Designing a Minibinder for a Bacterial Ig-like Domain-Containing Protein

The target is a bacterial Ig-like domain-containing protein from Enterobacteriaceae.

Target sequence: MAITISQIAGDDVLNAAEKGADLLLSGVTQNVEAGQTITITFAGHTYTTQVESDGSWKFTVPANDMKGLKDGETSVEVSVANVSGNGASAGREISVDTAAPTLQINTNRRG

Starting binder sequence: SLALEAAFKQILALGELFKENGMGEKFDDMFPNLQKVVKGKSPKTQLQIYRNIIIIMKRMLARAEAKKKKKQQ

Predicted starting complex, target first:
Amino acid sequence: MAITISQIAGDDVLNAAEKGADLLLSGVTQNVEAGQTITITFAGHTYTTQVESDGSWKFTVPANDMKGLKDGETSVEVSVANVSGNGASAGREISVDTAAPTLQINTNRRG
Amino acid sequence: SLALEAAFKQILALGELFKENGMGEKFDDMFPNLQKVVKGKSPKTQLQIYRNIIIIMKRMLARAEAKKKKKQQ
Repeated sequence: MAITISQIAGDDVLNAAEKGADLLLSGVTQNVEAGQTITITFAGHTYTTQVESDGSWKFTVPANDMKGLKDGETSVEVSVANVSGNGASAGREISVDTAAPTLQINTNRRG
Repeated sequence: SLALEAAFKQILALGELFKENGMGEKFDDMFPNLQKVVKGKSPKTQLQIYRNIIIIMKRMLARAEAKKKKKQQ
């Protein structure tokens, strides 16, 4: 049995705009019964969701839960068990970078 | 239940290992939120959440130990 975490925020980098909006976490499971509890840890928060009928999972993190999230490396961790109690887990590292946009070299030259 | 109490004690023991491995801030952030999430849930759901958290914590510790060994080599 397995669980995965799909790419977060498009590139696994959470920028200022993305941190200020609700964030979708998603992935798939293999050989896990639909309805089983998935536990997610992210940004010091614990969330739960359920395995969907197609084996997928998703959870939308409210923007407010990321207000205290500091720049740097952090991770999303997920875990699920089947009805027998056997477990699977995954982790996905992301970078939080809310610094003001850097000027692109090509943009400055054109300017 | 005895299973629920055992799972909770295991989380506390893993939390001490987090502190010993420089991960105390991660545990201090996570533990109050875990308590909030399980509050009011059925014992069956609480046990599922606790077991899931135990798996996550063990994974995080194993990853931290692997990084230390690689850096020491």

Every structure and binding outcome described here is a computed prediction, not a measurement.

Q: Round 1 changes Ile56 to Ser in the binder's third helix. The isoleucine packs against target Glu77, Val78 and Ser79. What happens when it becomes small and polar?

A: The prediction is about level with the parent, the best design so far, which stays. Ser56 hydrogen-bonds to target Ser79, perhaps offsetting the lost packing, and binder Arg63 switches its salt bridge from target Glu77 to Glu93.

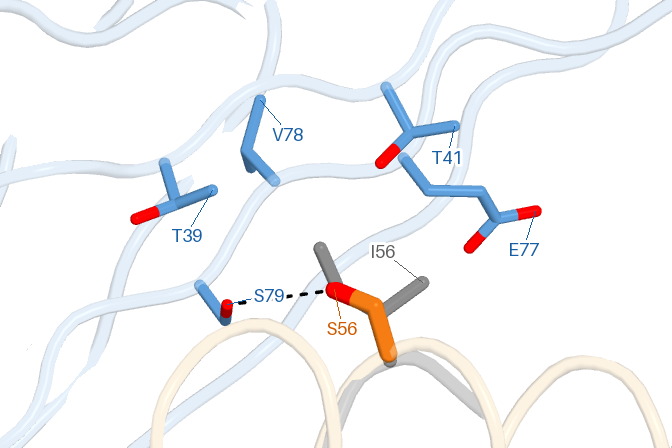
Ile56 to Ser near target Glu77, Val78 and Ser79, with the old side chain gray, the new one orange and target residues blue. The close-ups each come from a single predicted structure, whose polar contacts are dashed; the discussion ignores those that don't recur across predictions.

Q: Round 2 combines Asn52 to Val, Met60 to Gln and Lys67 to Arg, all in the third helix. Asn52 hydrogen-bonds with target Thr37, Thr39 and Ser79, Met60 rests on target Glu77, and Lys67 grazes target Glu93. How does the trio fare?

A: It comes out far behind in the prediction, with no reliable placement on the target. Valine's side chain cannot hydrogen-bond, which makes position 52 a suspect, but the replacements are not tested separately here.

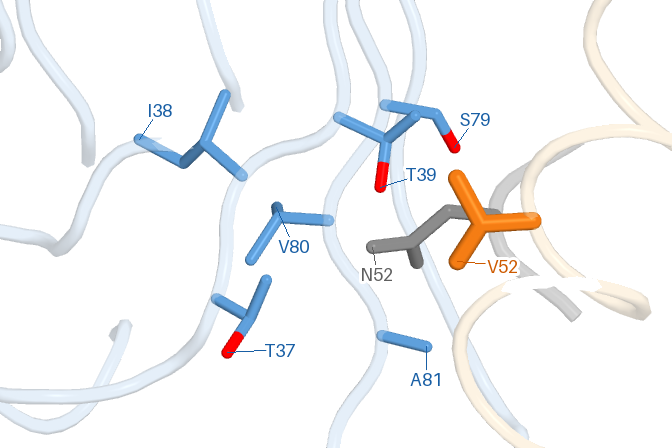
Asn52 to Val near target Thr37, Thr39 and Ser79.

Q: Binder Ile49, in the third helix, lies against target Thr48. What does Ile49 to Asp do in round 3?

A: The predicted effect is strongly negative. Asp49 only brushes target Thr37, Thr39 and Thr48, and binder Ile53 loses touch with Thr39. A short, charged side chain is probably a poor substitute for hydrophobic packing on threonine.

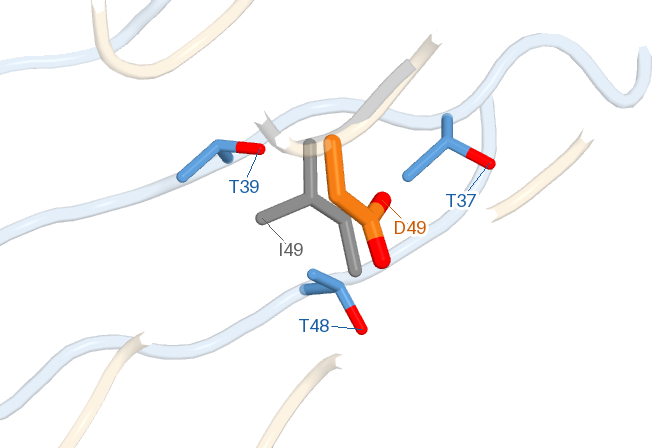
Ile49 to Asp near target Thr37, Thr39 and Thr48.

Q: Round 4 pairs Leu34 to Pro with Ile56 to Val. Leu34, in the second helix, lightly touches target Thr46, while Ile56 spans target Glu77 to Ser79. What follows?

A: The pair is computed to be very unfavorable. Pro34 makes no lasting contact, Val56 keeps only Glu77, and binder Asn33 lets go of target Gly44 and His45. Proline may distort the helix, though the valine could also contribute.

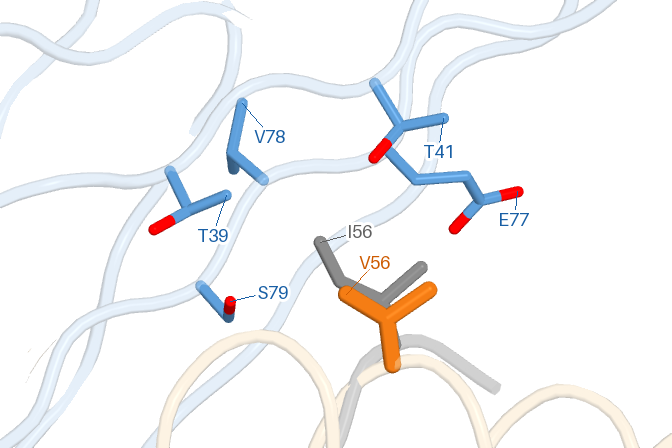
Ile56 to Val near target Glu77, Val78 and Ser79.

Q: Round 5 tries Pro32 to Lys in the second helix, where the proline has no stable contact with the target. Does it matter?

A: The design comes out behind in the prediction. Lys32 also stays off the target, and binder Asp29 now meets target Gly44. These contacts do not explain the loss.

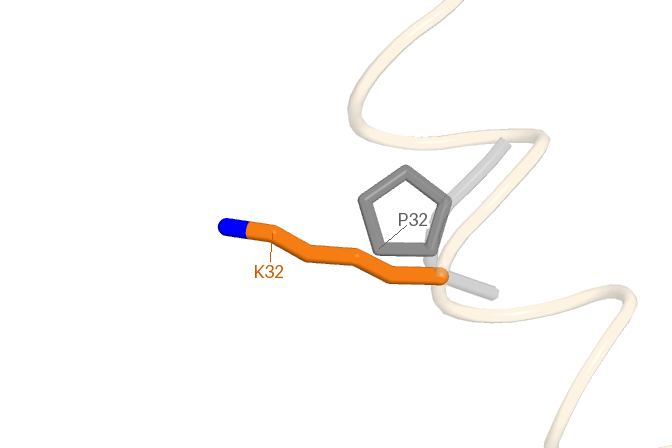
Pro32 to Lys, with no target residue near enough to draw.

Q: Round 6 brings Asn52 to Tyr, Ile53 to Thr and Ile56 to Met. The old residues form a patch over target Thr37, Thr39 and the strand from Glu77 to Val80. How does the new patch do?

A: The predicted effect is heavily negative, and the model finds no convincing way to dock the binder. Tyrosine may be too large for the asparagine's place, but any of the three replacements could be responsible.

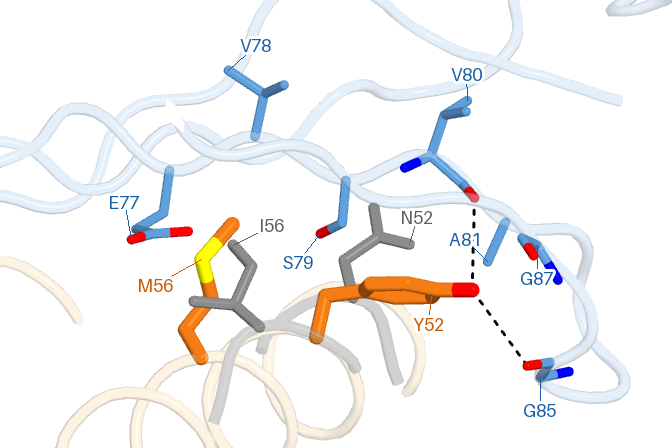
Asn52 to Tyr and Ile56 to Met near target Glu77, Ser79, Val80 and Ala81.

Q: Binder Arg59, in the third helix, forms a salt bridge with target Glu77 and packs on target Ala90. What comes of Arg59 to Tyr in round 7?

A: It comes out ahead in the prediction and becomes the parent. Tyr59 lies against target Glu77, Ala90 and Gly91 and hydrogen-bonds to the Gly91 backbone. Small residues leave a strand's surface exposed, which probably suits a flat ring. Binder Asn52 gives up its hydrogen bond to the target Ser79 backbone.

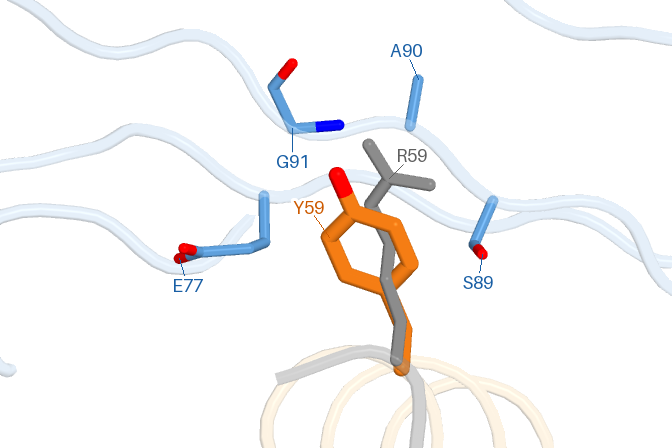
Arg59 to Tyr near target Glu77, Ala90 and Gly91.

Q: Round 8 makes Asn52 to Glu, Ile55 to Ala and Lys67 to Leu along the third helix. Asn52 bonds with target Thr37, Thr39 and Ser79, Ile55 leans on Ser79, and Lys67 now forms a salt bridge with target Glu93. What is the result?

A: The set is computed to be highly unfavorable. Glu52 still hydrogen-bonds, now to target Thr39 and Ala81, but Ala55 hardly reaches the target and Leu67 loses the salt bridge. Altered bonding, thinner packing and the lost charge pair may all play a part.

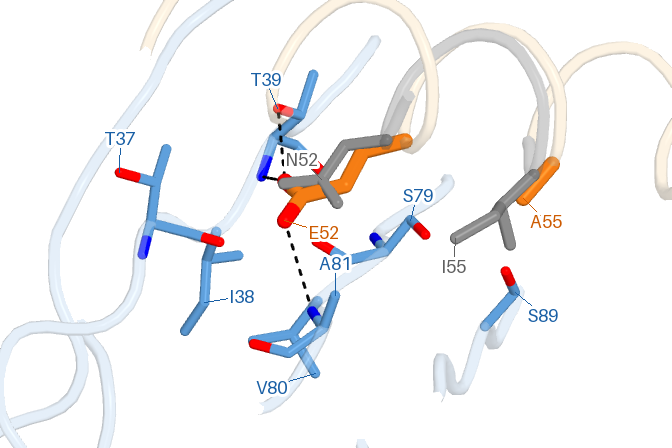
Asn52 to Glu and Ile55 to Ala near target Thr39, Ser79, Ala81 and Ser89.

Q: Binder Ile53 packs against target Thr39. Round 9 changes Ile53 to Leu, its isomer. How does the design respond?

A: It falls behind the parent in the prediction. Leu53 merely skims target Thr39 and Thr41. Isoleucine branches closer to the backbone, and that shape seems to meet Thr39 better.

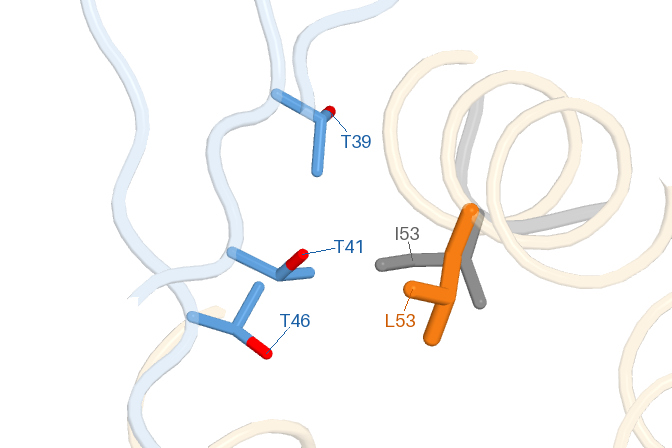
Ile53 to Leu near target Thr39 and Thr41.

Q: Round 10 tests Met60 to Phe, where the methionine rests on target Glu77. What does a ring do here?

A: The predicted effect is sharply negative. Phe60 still touches Glu77, but binder Tyr59 loses its contact with target Ala90 and its bond to Gly91, and binder Lys67 parts from target Glu93. The rigid ring may displace this end of the helix.

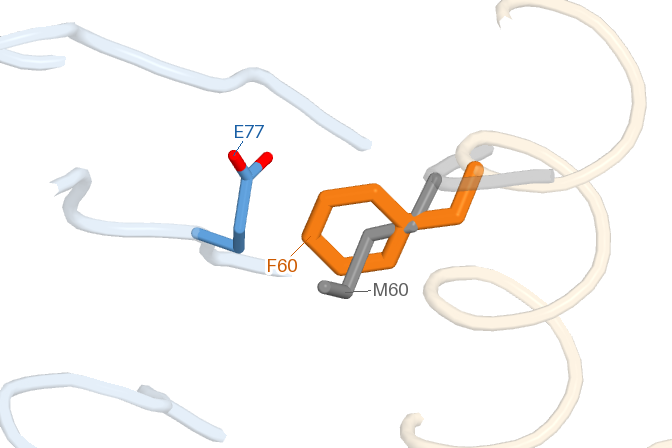
Met60 to Phe near target Glu77.

Q: In the second helix, binder Val37 touches target Thr46. How does Val37 to Tyr fare in round 11?

A: The replacement is computed to be favorable and is carried forward. Tyr37 extends along target Thr46, Tyr47 and Thr48, hydrogen-bonding to both the backbone and the side chain of Thr48. Its reach and hydroxyl likely suit this polar strand, even though binder Asn33 slips off target His45 and binder Tyr59 off target Glu77.

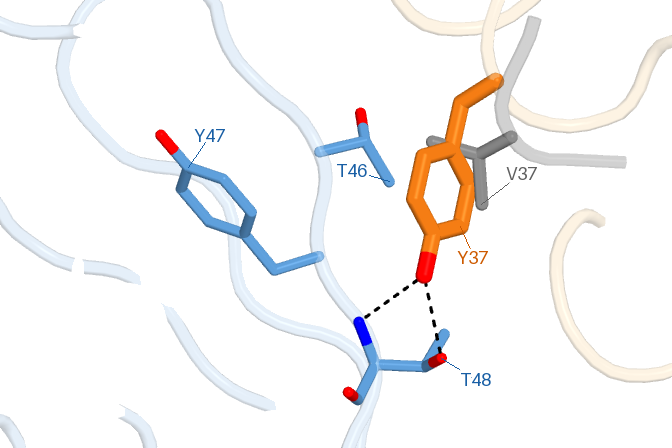
Val37 to Tyr near target Thr46, Tyr47 and Thr48.

Q: Round 12 joins Ile55 to Phe with Lys70 to Ala. Ile55 packs on target Ser79, while Lys70, late in the third helix, has no settled target contact. Where does the pair land?

A: Ahead in the prediction, so both replacements enter the parent. Phe55 lies over target Gly87, and its backbone hydrogen-bonds to target Ser89, while Ala70 remains off the target. Glycine leaves room for a ring, a plausible source of the gain, although neither replacement is tested alone.

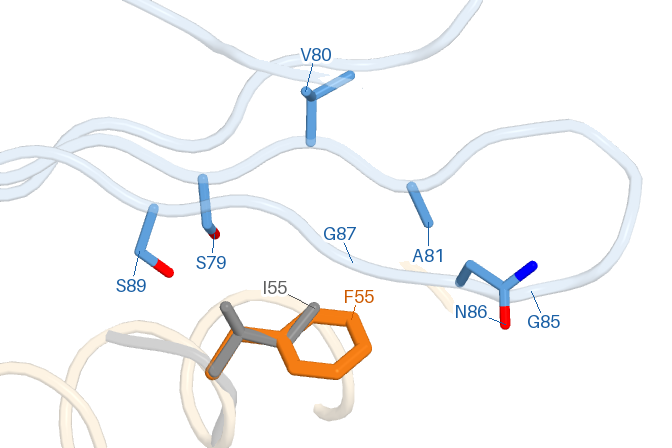
Ile55 to Phe near target Ser79, Gly87 and Ser89.

Q: Round 13 changes Lys9 to Asn in the first helix, where the lysine makes no lasting target contact. What is the effect?

A: The prediction is essentially unchanged, and the parent keeps Lys9. Asn9 does not engage the target either, which probably explains the indifference.

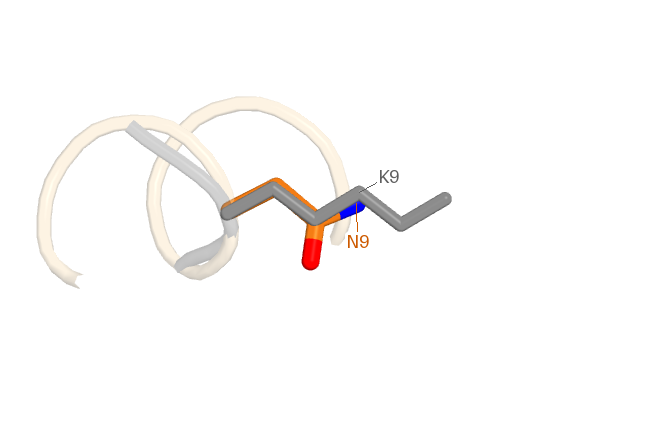
Lys9 to Asn, with no target residue within drawing range.

Q: Binder Lys67 forms a salt bridge with target Glu93. What does Lys67 to Arg do by itself in round 14?

A: It is computed to be about neutral and is not adopted. Arg67 makes the same salt bridge, suggesting that either positive side chain serves.

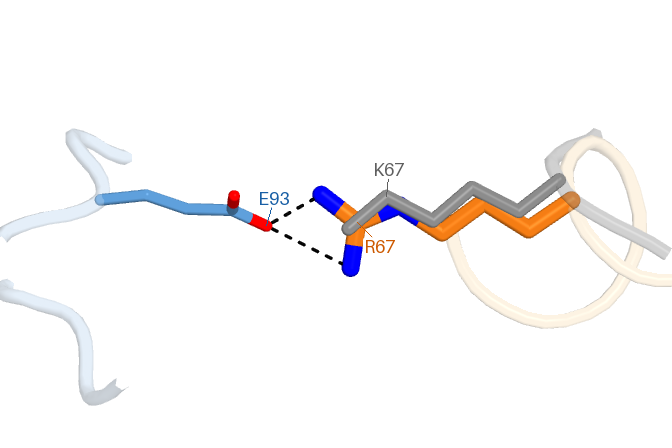
Lys67 to Arg near target Glu93.

Q: Round 15 combines Lys44 to Ala, Gln48 to Thr and Lys67 to Arg in the third helix. Lys44 has no regular target partner, Gln48 packs and hydrogen-bonds with target Thr37, and Lys67 pairs with target Glu93. How do they do together?

A: The predicted effect is positive, and all three pass into the parent. Ala44 stays clear of the target, binder Thr48 packs on target Thr37 without the hydrogen bond, and Arg67 keeps the salt bridge. Since Arg67 alone is neutral, the gain probably involves position 44 or 48, but the contacts offer no clear reason.

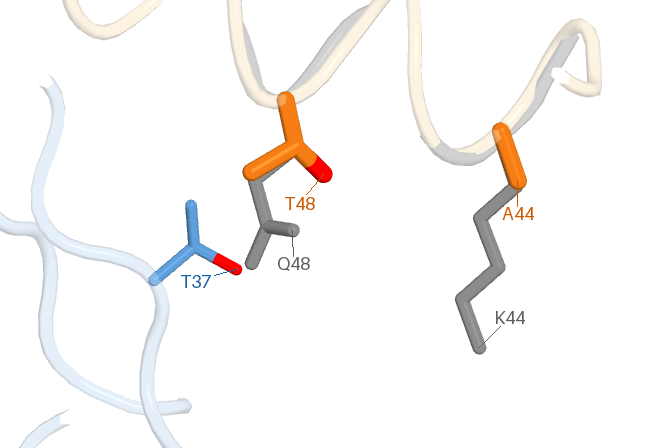
Gln48 to Thr and Lys44 to Ala, with target Thr37 drawn.

Q: Round 16 returns to the methionine lying on target Glu77, with Met60 to Tyr. How does a ring with a hydroxyl fare?

A: The design comes out behind in the prediction. Tyr60 packs on Glu77, but that glutamate's salt bridge passes from binder Arg63 to binder Lys26. As with phenylalanine, a ring here seems to disturb neighboring contacts that flexible methionine accommodates.

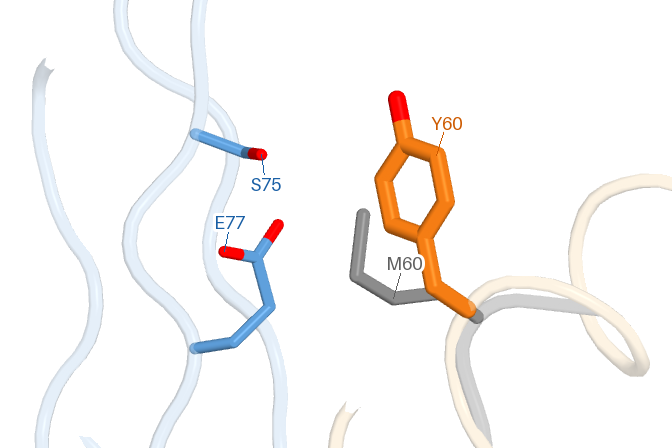
Met60 to Tyr near target Ser75 and Glu77.

Q: Round 17 pairs Leu34 to Ile with Ile56 to Tyr. Leu34 now packs on target Thr46, and Ile56 covers target Glu77, Val78 and Ser79. What happens?

A: The pair is computed to be strongly unfavorable. Ile34 only grazes Thr46, and Tyr56 holds just Glu77. Binder Phe55 loses its backbone bond to target Ser89, and binder Arg67 its salt bridge. The large ring may shift the helix, but its share cannot be separated from that of Ile34.

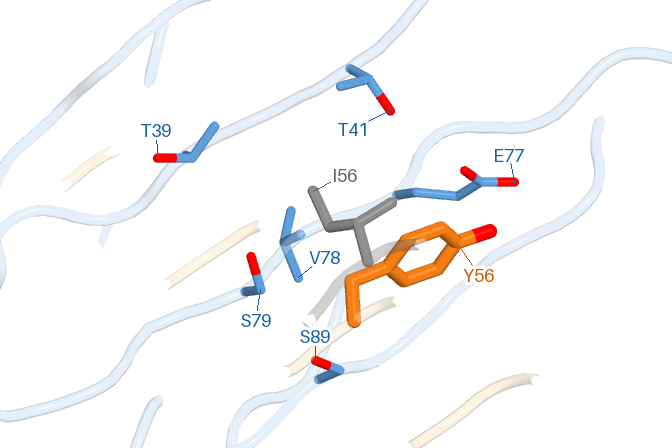
Ile56 to Tyr near target Glu77, Val78 and Ser79.

Q: Binder Asn52 hydrogen-bonds to the target Thr37 backbone and to Thr39, while its own backbone bonds to target Ser79. What does Asn52 to Ser do in round 18?

A: It comes out far behind in the prediction. Ser52 keeps the bonds to Thr39 and Ser79 but loses the one to Thr37 and the packing on Ser79, and binder Phe55 loses its bond to target Ser89. Asparagine's amide appears to have the length and bonding geometry to link neighboring target strands.

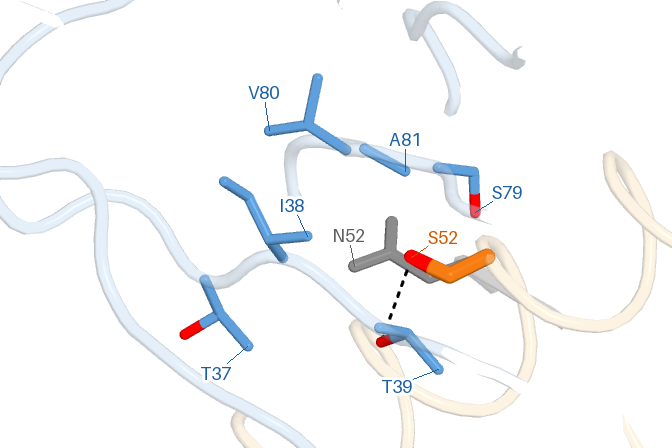
Asn52 to Ser near target Thr37, Thr39 and Ser79.

The best design overall is the parent from round 15, which comes out far ahead of the start in the prediction, with a confidently modelled interface. It carries Val37 to Tyr, Lys44 to Ala, Gln48 to Thr, Ile55 to Phe, Arg59 to Tyr, Lys67 to Arg and Lys70 to Ala.

Final binder sequence: SLALEAAFKQILALGELFKENGMGEKFDDMFPNLQKYVKGKSPATQLTIYRNIIFIMKYMLARAEARKKAKQQ

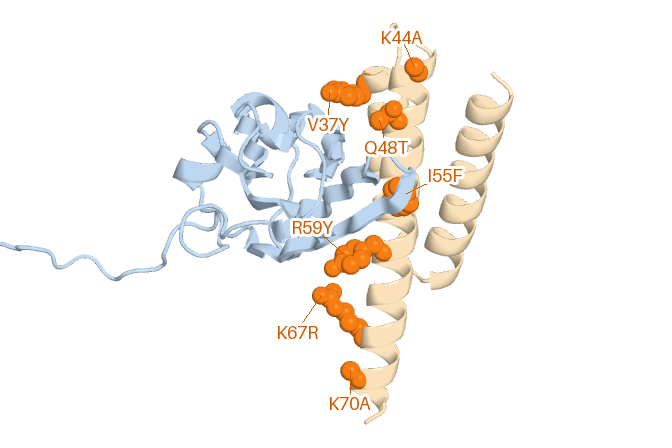
The whole final complex, with the target pale blue, the binder pale orange and side chains that differ from the start as orange spheres.

The predictions favor a binder that lays its second and third helices across the target's strands, with Asn52 bonding to target Thr37, Thr39 and Ser79. Beside it, they favor branched hydrophobic side chains, with Ile49 on target Thr48 and Ile53 on target Thr39. Binder Ile56 covers target Glu77 to Ser79, though serine does about as well there.

Aromatic rings are favored at particular sites: binder Tyr37 along target Thr46 to Thr48, Tyr59 on target Ser89 and Ala90, and probably Phe55 over target Gly87. The target's Glu77 and Glu93 are met by positive side chains, Arg63 and either lysine or arginine at binder position 67, with flexible Met60 also on Glu77. Binder Asn33, Leu34 and Thr48 complete the interface at target Gly44, Thr46 and Thr37, respectively.

On the binder, the predictions argue against serine at 52, aspartate at 49, leucine at 53, lysine at 32, and phenylalanine or tyrosine at 60. The other replacements at 52, proline or isoleucine at 34, and valine, methionine or tyrosine at 56 appear only in unfavorable combinations, so the case against each is less certain.